The starting design is a 90-residue minibinder that rests its second and third helices against a carboxymuconolactone decarboxylase-like domain-containing protein from Burkholderiales.

Target: MSPRLNYHALAPKSAKALTQLAFTAGATLDKRLKELVNLRVSQINGCAFCIDMHWAELLRMGLEPRQVNALAGWREAHRFFDPKDRAALNWAEAVNAIPHRVPGDADFEELKRHFSEAEIAELTFCVGAIRVWNVLNASFHTPVPETPYVVG

Starting design: GDEEDRREILRALRRVRRYLRAYEDGDLSFDEAFDALYDLAAWGFYQAVYRDDVSPRNRRALRVLGRAINFFFRDPDDDFDDSYDDIDRV

This is the structural model for those sequences.
């Protein structure tokens, strides 16, 4: 499948701004948690490039392959995802479901048990940022490369 | 070919190092450094993701280039000089 558009080349100011947002959003959050959220949102949105990239990053960071593989089933995978992880993943899925539904008060109250309000704002920006990457890469058919696009 | 690709990638990596040092020394603003590093990272992204004719050794070098922005934000797991020194290790 051929890529449709190289948006980095065609819209460089927008791509730069998104890149800066992606790095600043959640900079104070646990990097493991941020990457789990990135991967989970990418799985839901079906962005193969983003799935491959964030999967590889989690493995580079030292997460066990079994844990990363279980992410789509996190609701059942108590062995791998503690209550703080689960609150963040639940929030990420609820935010990503807009416009079909918005996060509820119960979701927000559970999140507040584990995160400060500043951290919640940052987490929510992270979900927005990965969603924009998912839109671009899925819509423009960004290829899954021979080896994962991973910093390391 | 492969040797030409390698020369271009190494040239880009030396520019990353130069921009990082210029920012650290106060010779570039945040925005100036970010713009320059992003352009190098975006070039590397194209090579790594859209091409299917890049050798494994050049892909390892491209991975370092792809982290230009990570180095700029000073991620503790991302040291440019260590990463650069490792590009030829198998």
């Amino acid at each position: 499948m051929s890529p449709r558009l190289n948006y980095h080349a065609l819209a460089p100011k927008s791509a730069k701004a998104l890149t800066q947002l992606a790095f600043t959003a959640g900079a104070t959050l646990d990097k493991r948690l941020k990457e789990l959220v990135n991967l989970r949102v990418s799985q839901i949105n079906g962005c193969a490039f983003c799935i491959d990239m964030h999967w590889a990053e989690l493995l580079r960071m030292g997460l066990e392959p079994r844990q990363v593989n279980a992410l789509a089933g996190w609701r059942e995978a108590h062995r791998f995802f503690d209550p703080k992880d689960r609150a963040a993943l639940n929030w990420a899925e609820a935010v990503n479901a807009i416009p079909h539904r918005v996060p509820g008060d119960a979701d927000f109250e559970e999140l507040k048990r584990h995160f400060s309000e500043a951290e919640i704002a940052e987490l929510t920006f992270c979900v927005g940022a990965i969603r924009v990457w998912n839109v671009l890469n899925a819509s423009f058919h960004t290829p899954v490369p021979e080896t994962p696009y991973v910093v390391g | 070919g492969d040797e030409e690709d390698r020369r271009e990638i190494l040239r880009a990596l030396r520019r990353v190092r130069r921009y990082l040092r210029a920012y650290e020394d106060g010779d570039l603003s945040f925005d100036e450094a970010f713009d320059a590093l992003y352009d190098l990272a975006a070039w590397g992204f194209y090579q790594a993701v859209y091409r299917d004719d890049v050798s494994p050794r050049n892909r390892r070098a491209l991975r370092v280039l792809g982290r230009a922005i990570n180095f700029f934000f000073r991620d503790p797991d991302d040291d440019f000089d260590d990463s650069y020194d490792d590009i030829d290790r198998v």

Binder helix 2 lies across target K16, T19, F49 and Y149, while helix 3 meets target F23 and the C-terminal tail. All structures and outcomes here are computed, not measured. Each design modifies the best so far, called the reference, which stays in place unless beaten.

## Design 1

In A42L/V49A/R59L, the original A42 grazes target H8, V49 rests on target F49, P143 and Y149, and R59 pairs with target E146. Predicted affinity worsens. L42 meets target H8, but the binder shifts, A49 abandons valine's partners and L59 makes no lasting contact. Lost packing and charge pairing may both contribute.

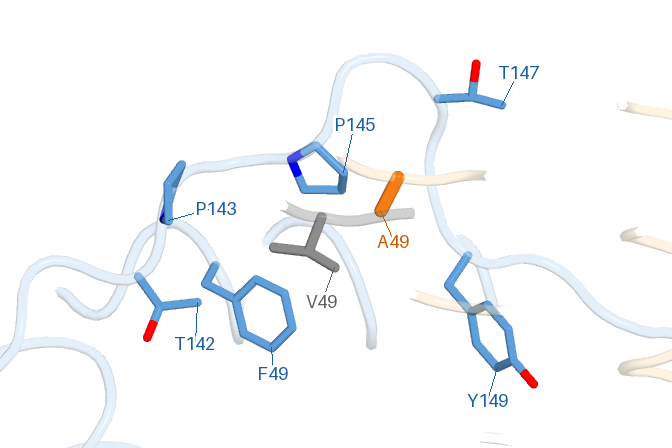
V49A beside target F49, P143, P145 and Y149, with the old side chain gray, the new orange and target residues blue. Dashes in these pictures mark polar contacts in a single prediction; only those that persist from model to model count as bonds in the text.

## Design 2

A41K/Y46D changes helix 2 residues that only brush target Y149 and N6, respectively. Against the reference, it likely loses on predicted binding. K41 reaches target T19 and D46 hydrogen-bonds to target N6, while binder Y38 trades its bond to target H8 for one to the target backbone. These mixed contacts leave the loss unexplained.

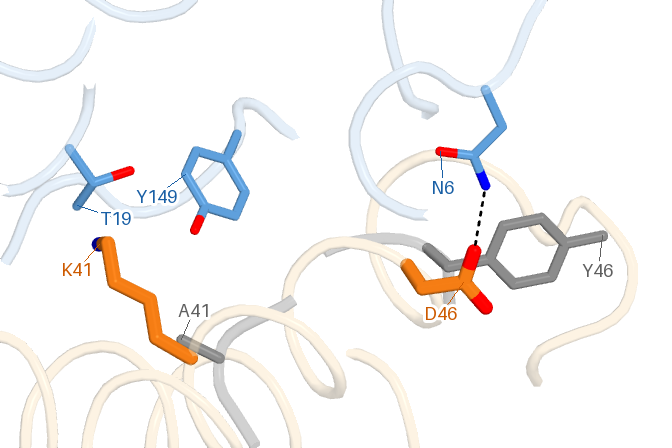
A41K/Y46D with target N6, T19 and Y149.

## Design 3

F45L/V49Y alters two helix 2 residues that both touch target F49 and Y149. The model expects binding to fall sharply. Both replacements still reach target Y149, but neither touches target F49, suggesting that this hydrophobic patch needs a particular shape.

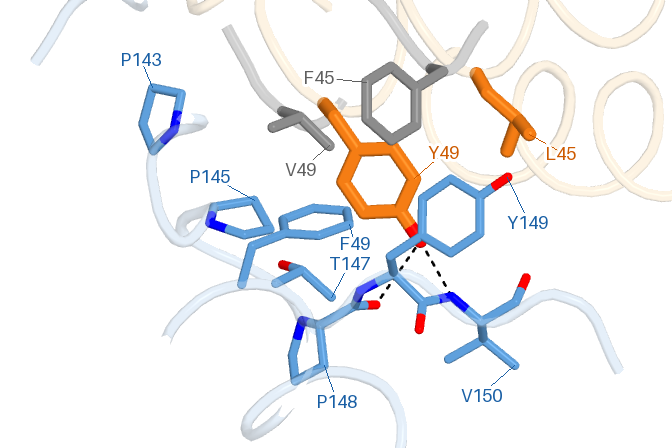
F45L/V49Y with target F49, P143, P145 and Y149.

## Design 4

Y38M/P76Q replaces a loop proline without steady target contacts and a tyrosine that hydrogen-bonds to target H8 and covers target A15, K16 and T19. Modelled affinity probably sinks below the reference. M38 keeps only target K16 and T19, so the missing ring and hydroxyl may matter, though Q76 could also loosen its loop.

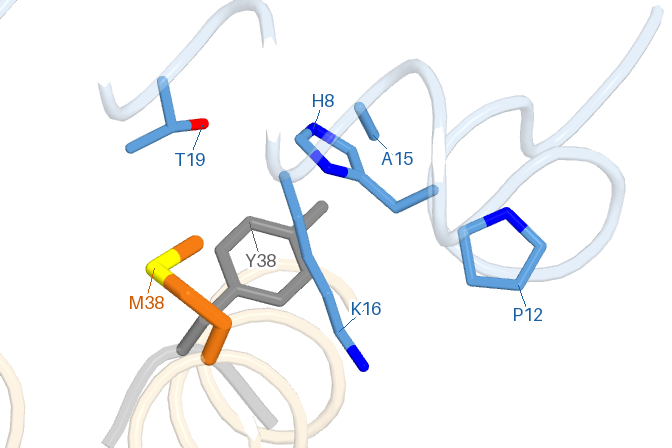
Y38M with target H8, A15, K16 and T19.

## Design 5

D35S/V49I changes an aspartate skimming target K16 and the valine against target F49. Relative to the reference, the predicted interaction is much weaker. S35 hydrogen-bonds to target K16, but I49 exchanges target F49 for P145. Even one extra carbon may fit poorly here.

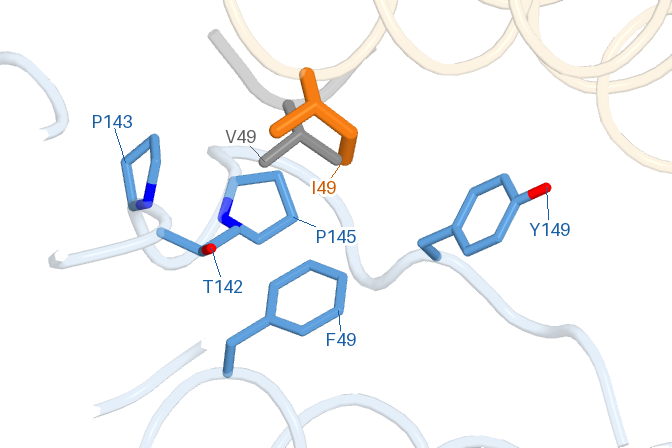
V49I with target F49, P143, P145 and Y149.

## Design 6

Y50I/R67Q replaces a tyrosine against target P3 and P143 and an arginine near the similarly charged target R60. Computed affinity worsens. Q67 removes the charge conflict but scarcely meets the target, and I50 loses target P143. Aromatic rings stack well on prolines, so lost packing may outweigh any electrostatic relief.

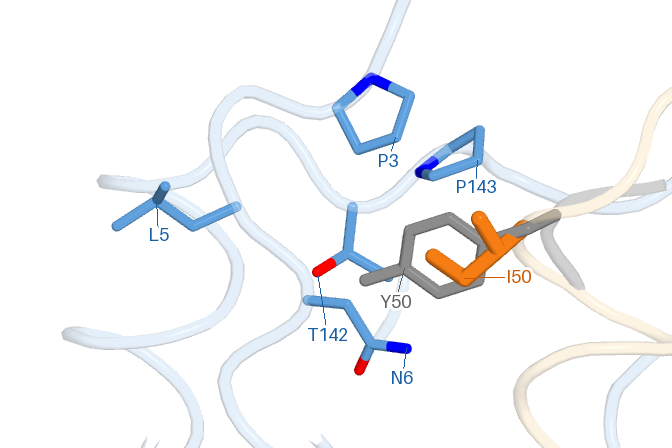
Y50I with target P3, N6 and P143.

## Design 7

In F34L/F45L/R67W, the original F34 covers target K16, T19 and Q20, F45 touches target H8, F49 and Y149, and R67 neighbors target R60. The design likely loses heavily to the reference on predicted binding. The binder cannot be placed reliably, so contacts offer no explanation.

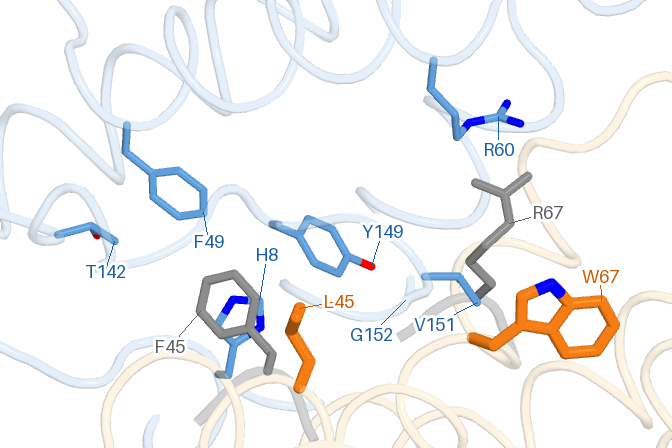
F45L/R67W with target H8, F49, R60 and Y149.

## Design 8

A41K/G66L enlarges two small residues that lightly touch target Y149, from helices 2 and 3. The model expects binding to rise. K41 lies against target T19 and hydrogen-bonds to target Y149, L66 covers target Y149 and V150, and binder N70 gains bonds to the tail's backbone. Filling space around the tail plausibly helps, though neither change is tested alone. Both carry forward.

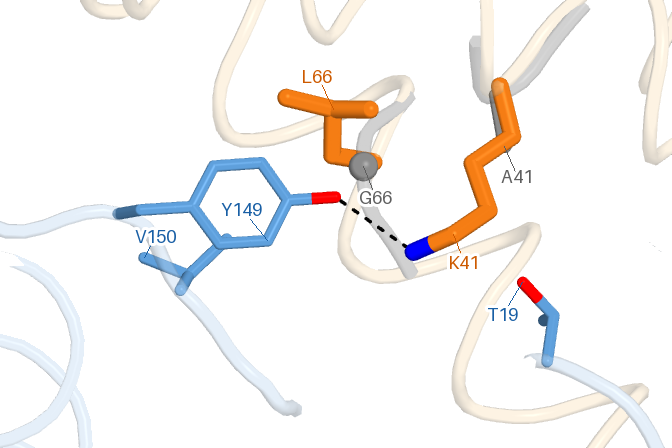
A41K/G66L with target T19, Y149 and V150.

## Design 9

S29D/Y46D/A48F changes a loop serine with no steady partner, a tyrosine brushing target N6 and an alanine brushing target P145. Predicted affinity probably rises above the reference. D29 stays free, D46 hydrogen-bonds to target N6, and F48 nestles against target P145, T147, P148 and Y149. Binder R59 and R63 also bond to target T147. A fuller grip on the tail may explain the gain, and all three changes are kept.

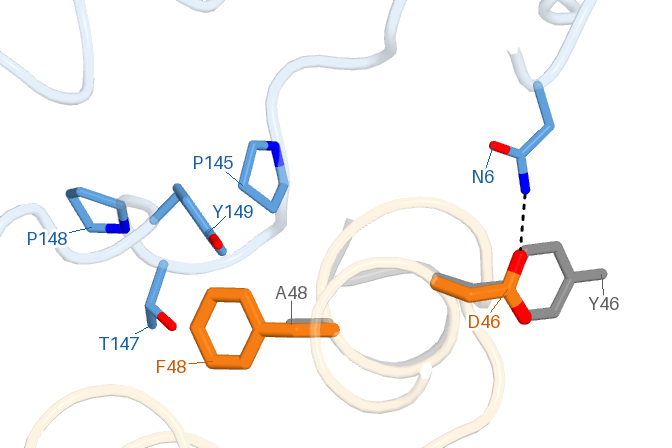
Y46D/A48F with target N6, P145, T147, P148 and Y149.

## Design 10

Y50Q/R67I replaces the tyrosine on target P3, N6 and P143, and an arginine that now touches target V150 and bonds to the backbone of target G152. The modelled interaction becomes much weaker than the reference's. Q50 retains only target P3, and I67 only target V150. Lost ring packing and hydrogen bonding probably share the blame.

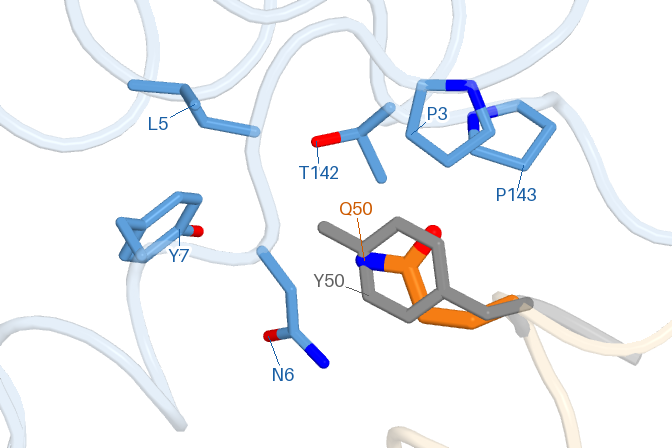
Y50Q with target P3, N6 and P143.

## Design 11

L66A/R74N shortens two helix 3 residues: the leucine on target Y149 and V150, and an arginine along target F23 and K31. Predicted affinity worsens. A66 loses target V150 and N74 loses target K31, suggesting that reach matters along this helix.

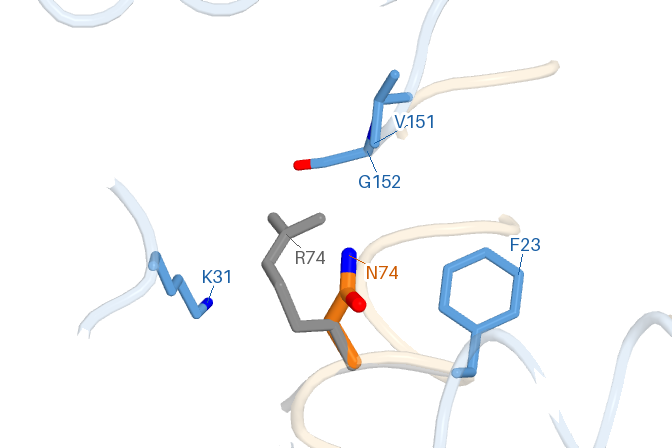
R74N with target F23, K31, V151 and G152.

## Design 12

R15E/F34W changes a helix 1 arginine outside the interface and the phenylalanine now touching target K16 and Q20. Against the reference, it likely wins on predicted binding. W34 spans target K16, T19 and Q20, plausibly because its larger ring covers more of that helix. E15 has no steady partner but could act indirectly. Both changes join the reference.

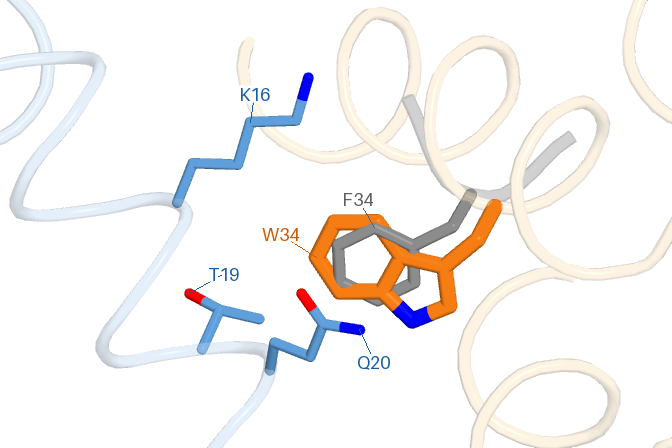
F34W with target K16, T19 and Q20.

## Design 13

D35Q/R67Y/R74W replaces an aspartate salt-bridged to target K16 and arginines bonded to the backbone of target G152 and V151. The model expects binding to fall steeply. Q35 keeps a hydrogen bond to target K16 without the charge pairing, while Y67 and W74 rest on target V150 and F23. Their packing seems a poor substitute for the polar links.

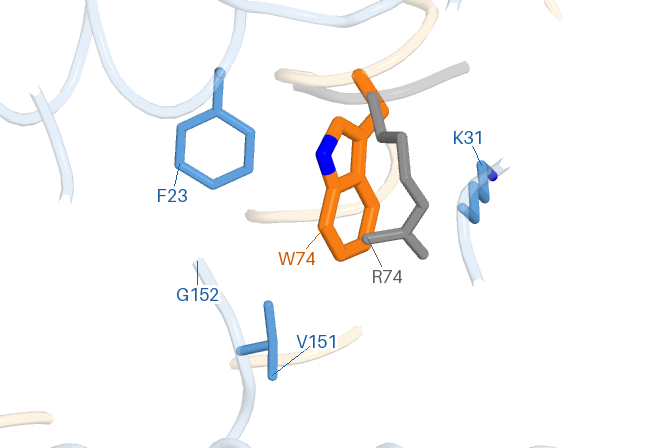
R74W with target F23, K31, V151 and G152.

## Design 14

K41F/N70F replaces the lysine bonded to target Y149 and the asparagine bonded to the backbone of target V150 and V151. Computed affinity probably drops below the reference. F41 merely grazes target Y149, and F70 leans on target F23 and V150. Phenylalanine cannot supply those hydrogen bonds, a likely cause.

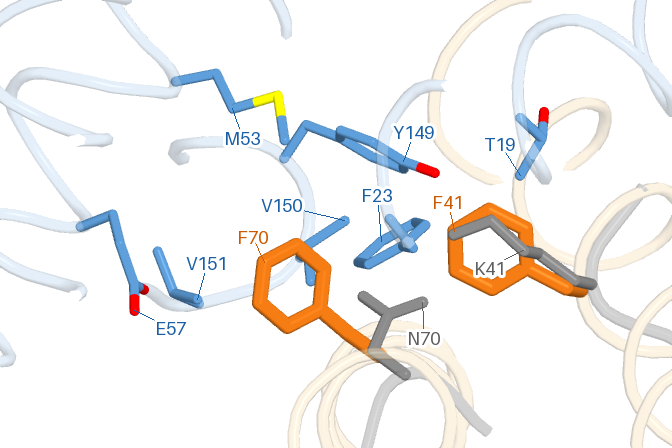
K41F/N70F with target T19, F23, Y149, V150 and V151.

## Design 15

L66F/R67F changes the leucine on target Y149 and V150 and the arginine holding target G152. Relative to the reference, the predicted interaction is far weaker. F66 keeps leucine's partners, F67 touches target R60 and G152 without a hydrogen bond, and binder K41 loses its contacts. The rings may unsettle the tail's polar network.

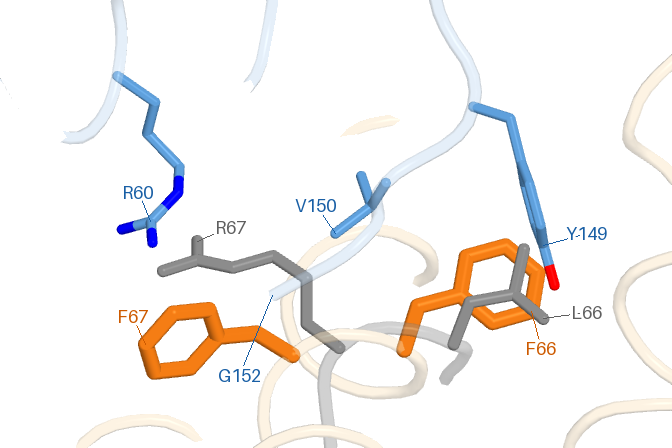
L66F/R67F with target R60, Y149, V150 and G152.

## Design 16

R59F/N70L replaces side chains that hydrogen-bond to target T147 and the tail's backbone, respectively. Modelled affinity worsens. F59 lies on target E146 and T147, and L70 on target F23, Y149 and V151. Nonpolar contact again appears not to repay the lost bonds.

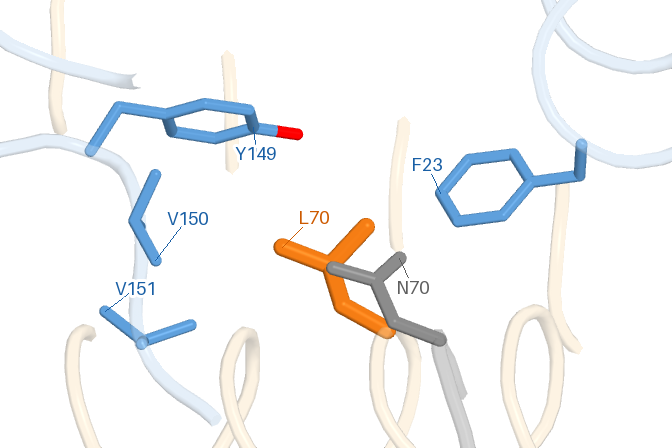
N70L with target F23, Y149, V150 and V151.

## Design 17

F45Y/V49L slightly enlarges both residues that share target F49 and Y149. It likely loses to the reference on predicted binding by a wide margin. Y45 keeps phenylalanine's partners, but L49 trades target Y149 for P145, and binder F48 loses target T147 and P148. Added bulk may displace the tail.

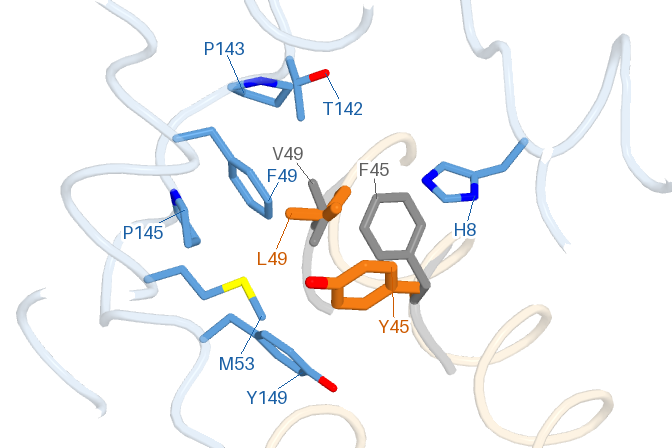
F45Y/V49L with target H8, F49, P145 and Y149.

## Design 18

W34Y/V49K changes the tryptophan across target K16, T19 and Q20 and the valine on target F49 and Y149. The model expects binding to fall greatly. No dependable arrangement emerges, so the cost of placing a charge in a hydrophobic patch is only a possible explanation.

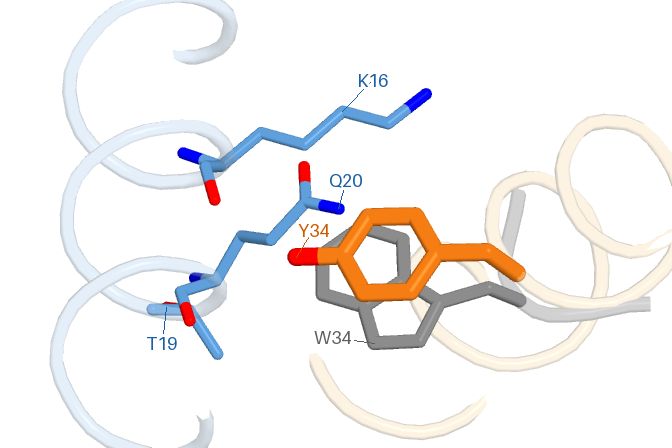
W34Y, laid onto the reference's pose, with target K16, T19 and Q20.

## What the predictions favor

Design 12 is the best overall, with far better predicted binding than the start and a confidently modelled interface. It carries R15E/S29D/F34W/A41K/Y46D/A48F/G66L.

Final design: GDEEDRREILRALREVRRYLRAYEDGDLDFDEAWDALYDLKAWGFDQFVYRDDVSPRNRRALRVLLRAINFFFRDPDDDFDDSYDDIDRV

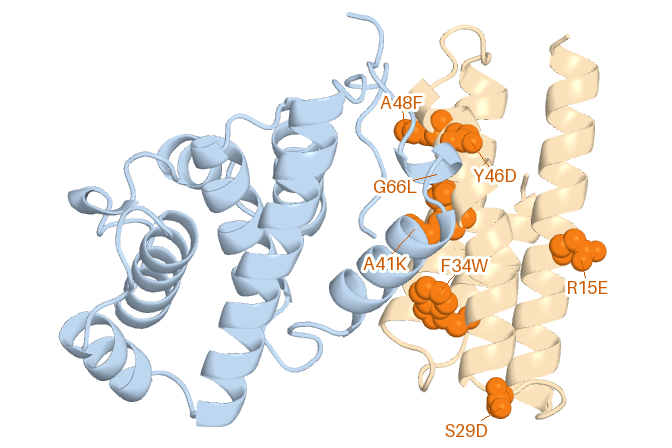
The final complex, with the target pale blue, the binder pale orange and side chains that differ from the start as orange spheres.

Because the changes come in groups, individual preferences are inferences. The predictions favor a binder that surrounds the target's tail, with hydrophobic F45, F48, V49 and L66 around target Y149, and polar K41, R59, R63, N70, R67 and R74 supplying hydrogen bonds. Elsewhere they favor aromatic W34 and Y38 over target K16 and T19, aromatic Y50 against target prolines, and acidic D35, D46 and D75 facing target K16, N6 and K31, respectively.

They disfavor disturbing binder F45 and V49, where every design with a replacement fares worse, as well as removing the rings at binder positions 38 and 50. They also argue against exchanging the tail's hydrogen-bond partners for hydrophobic side chains, even where a binder arginine sits near a positive charge on the target.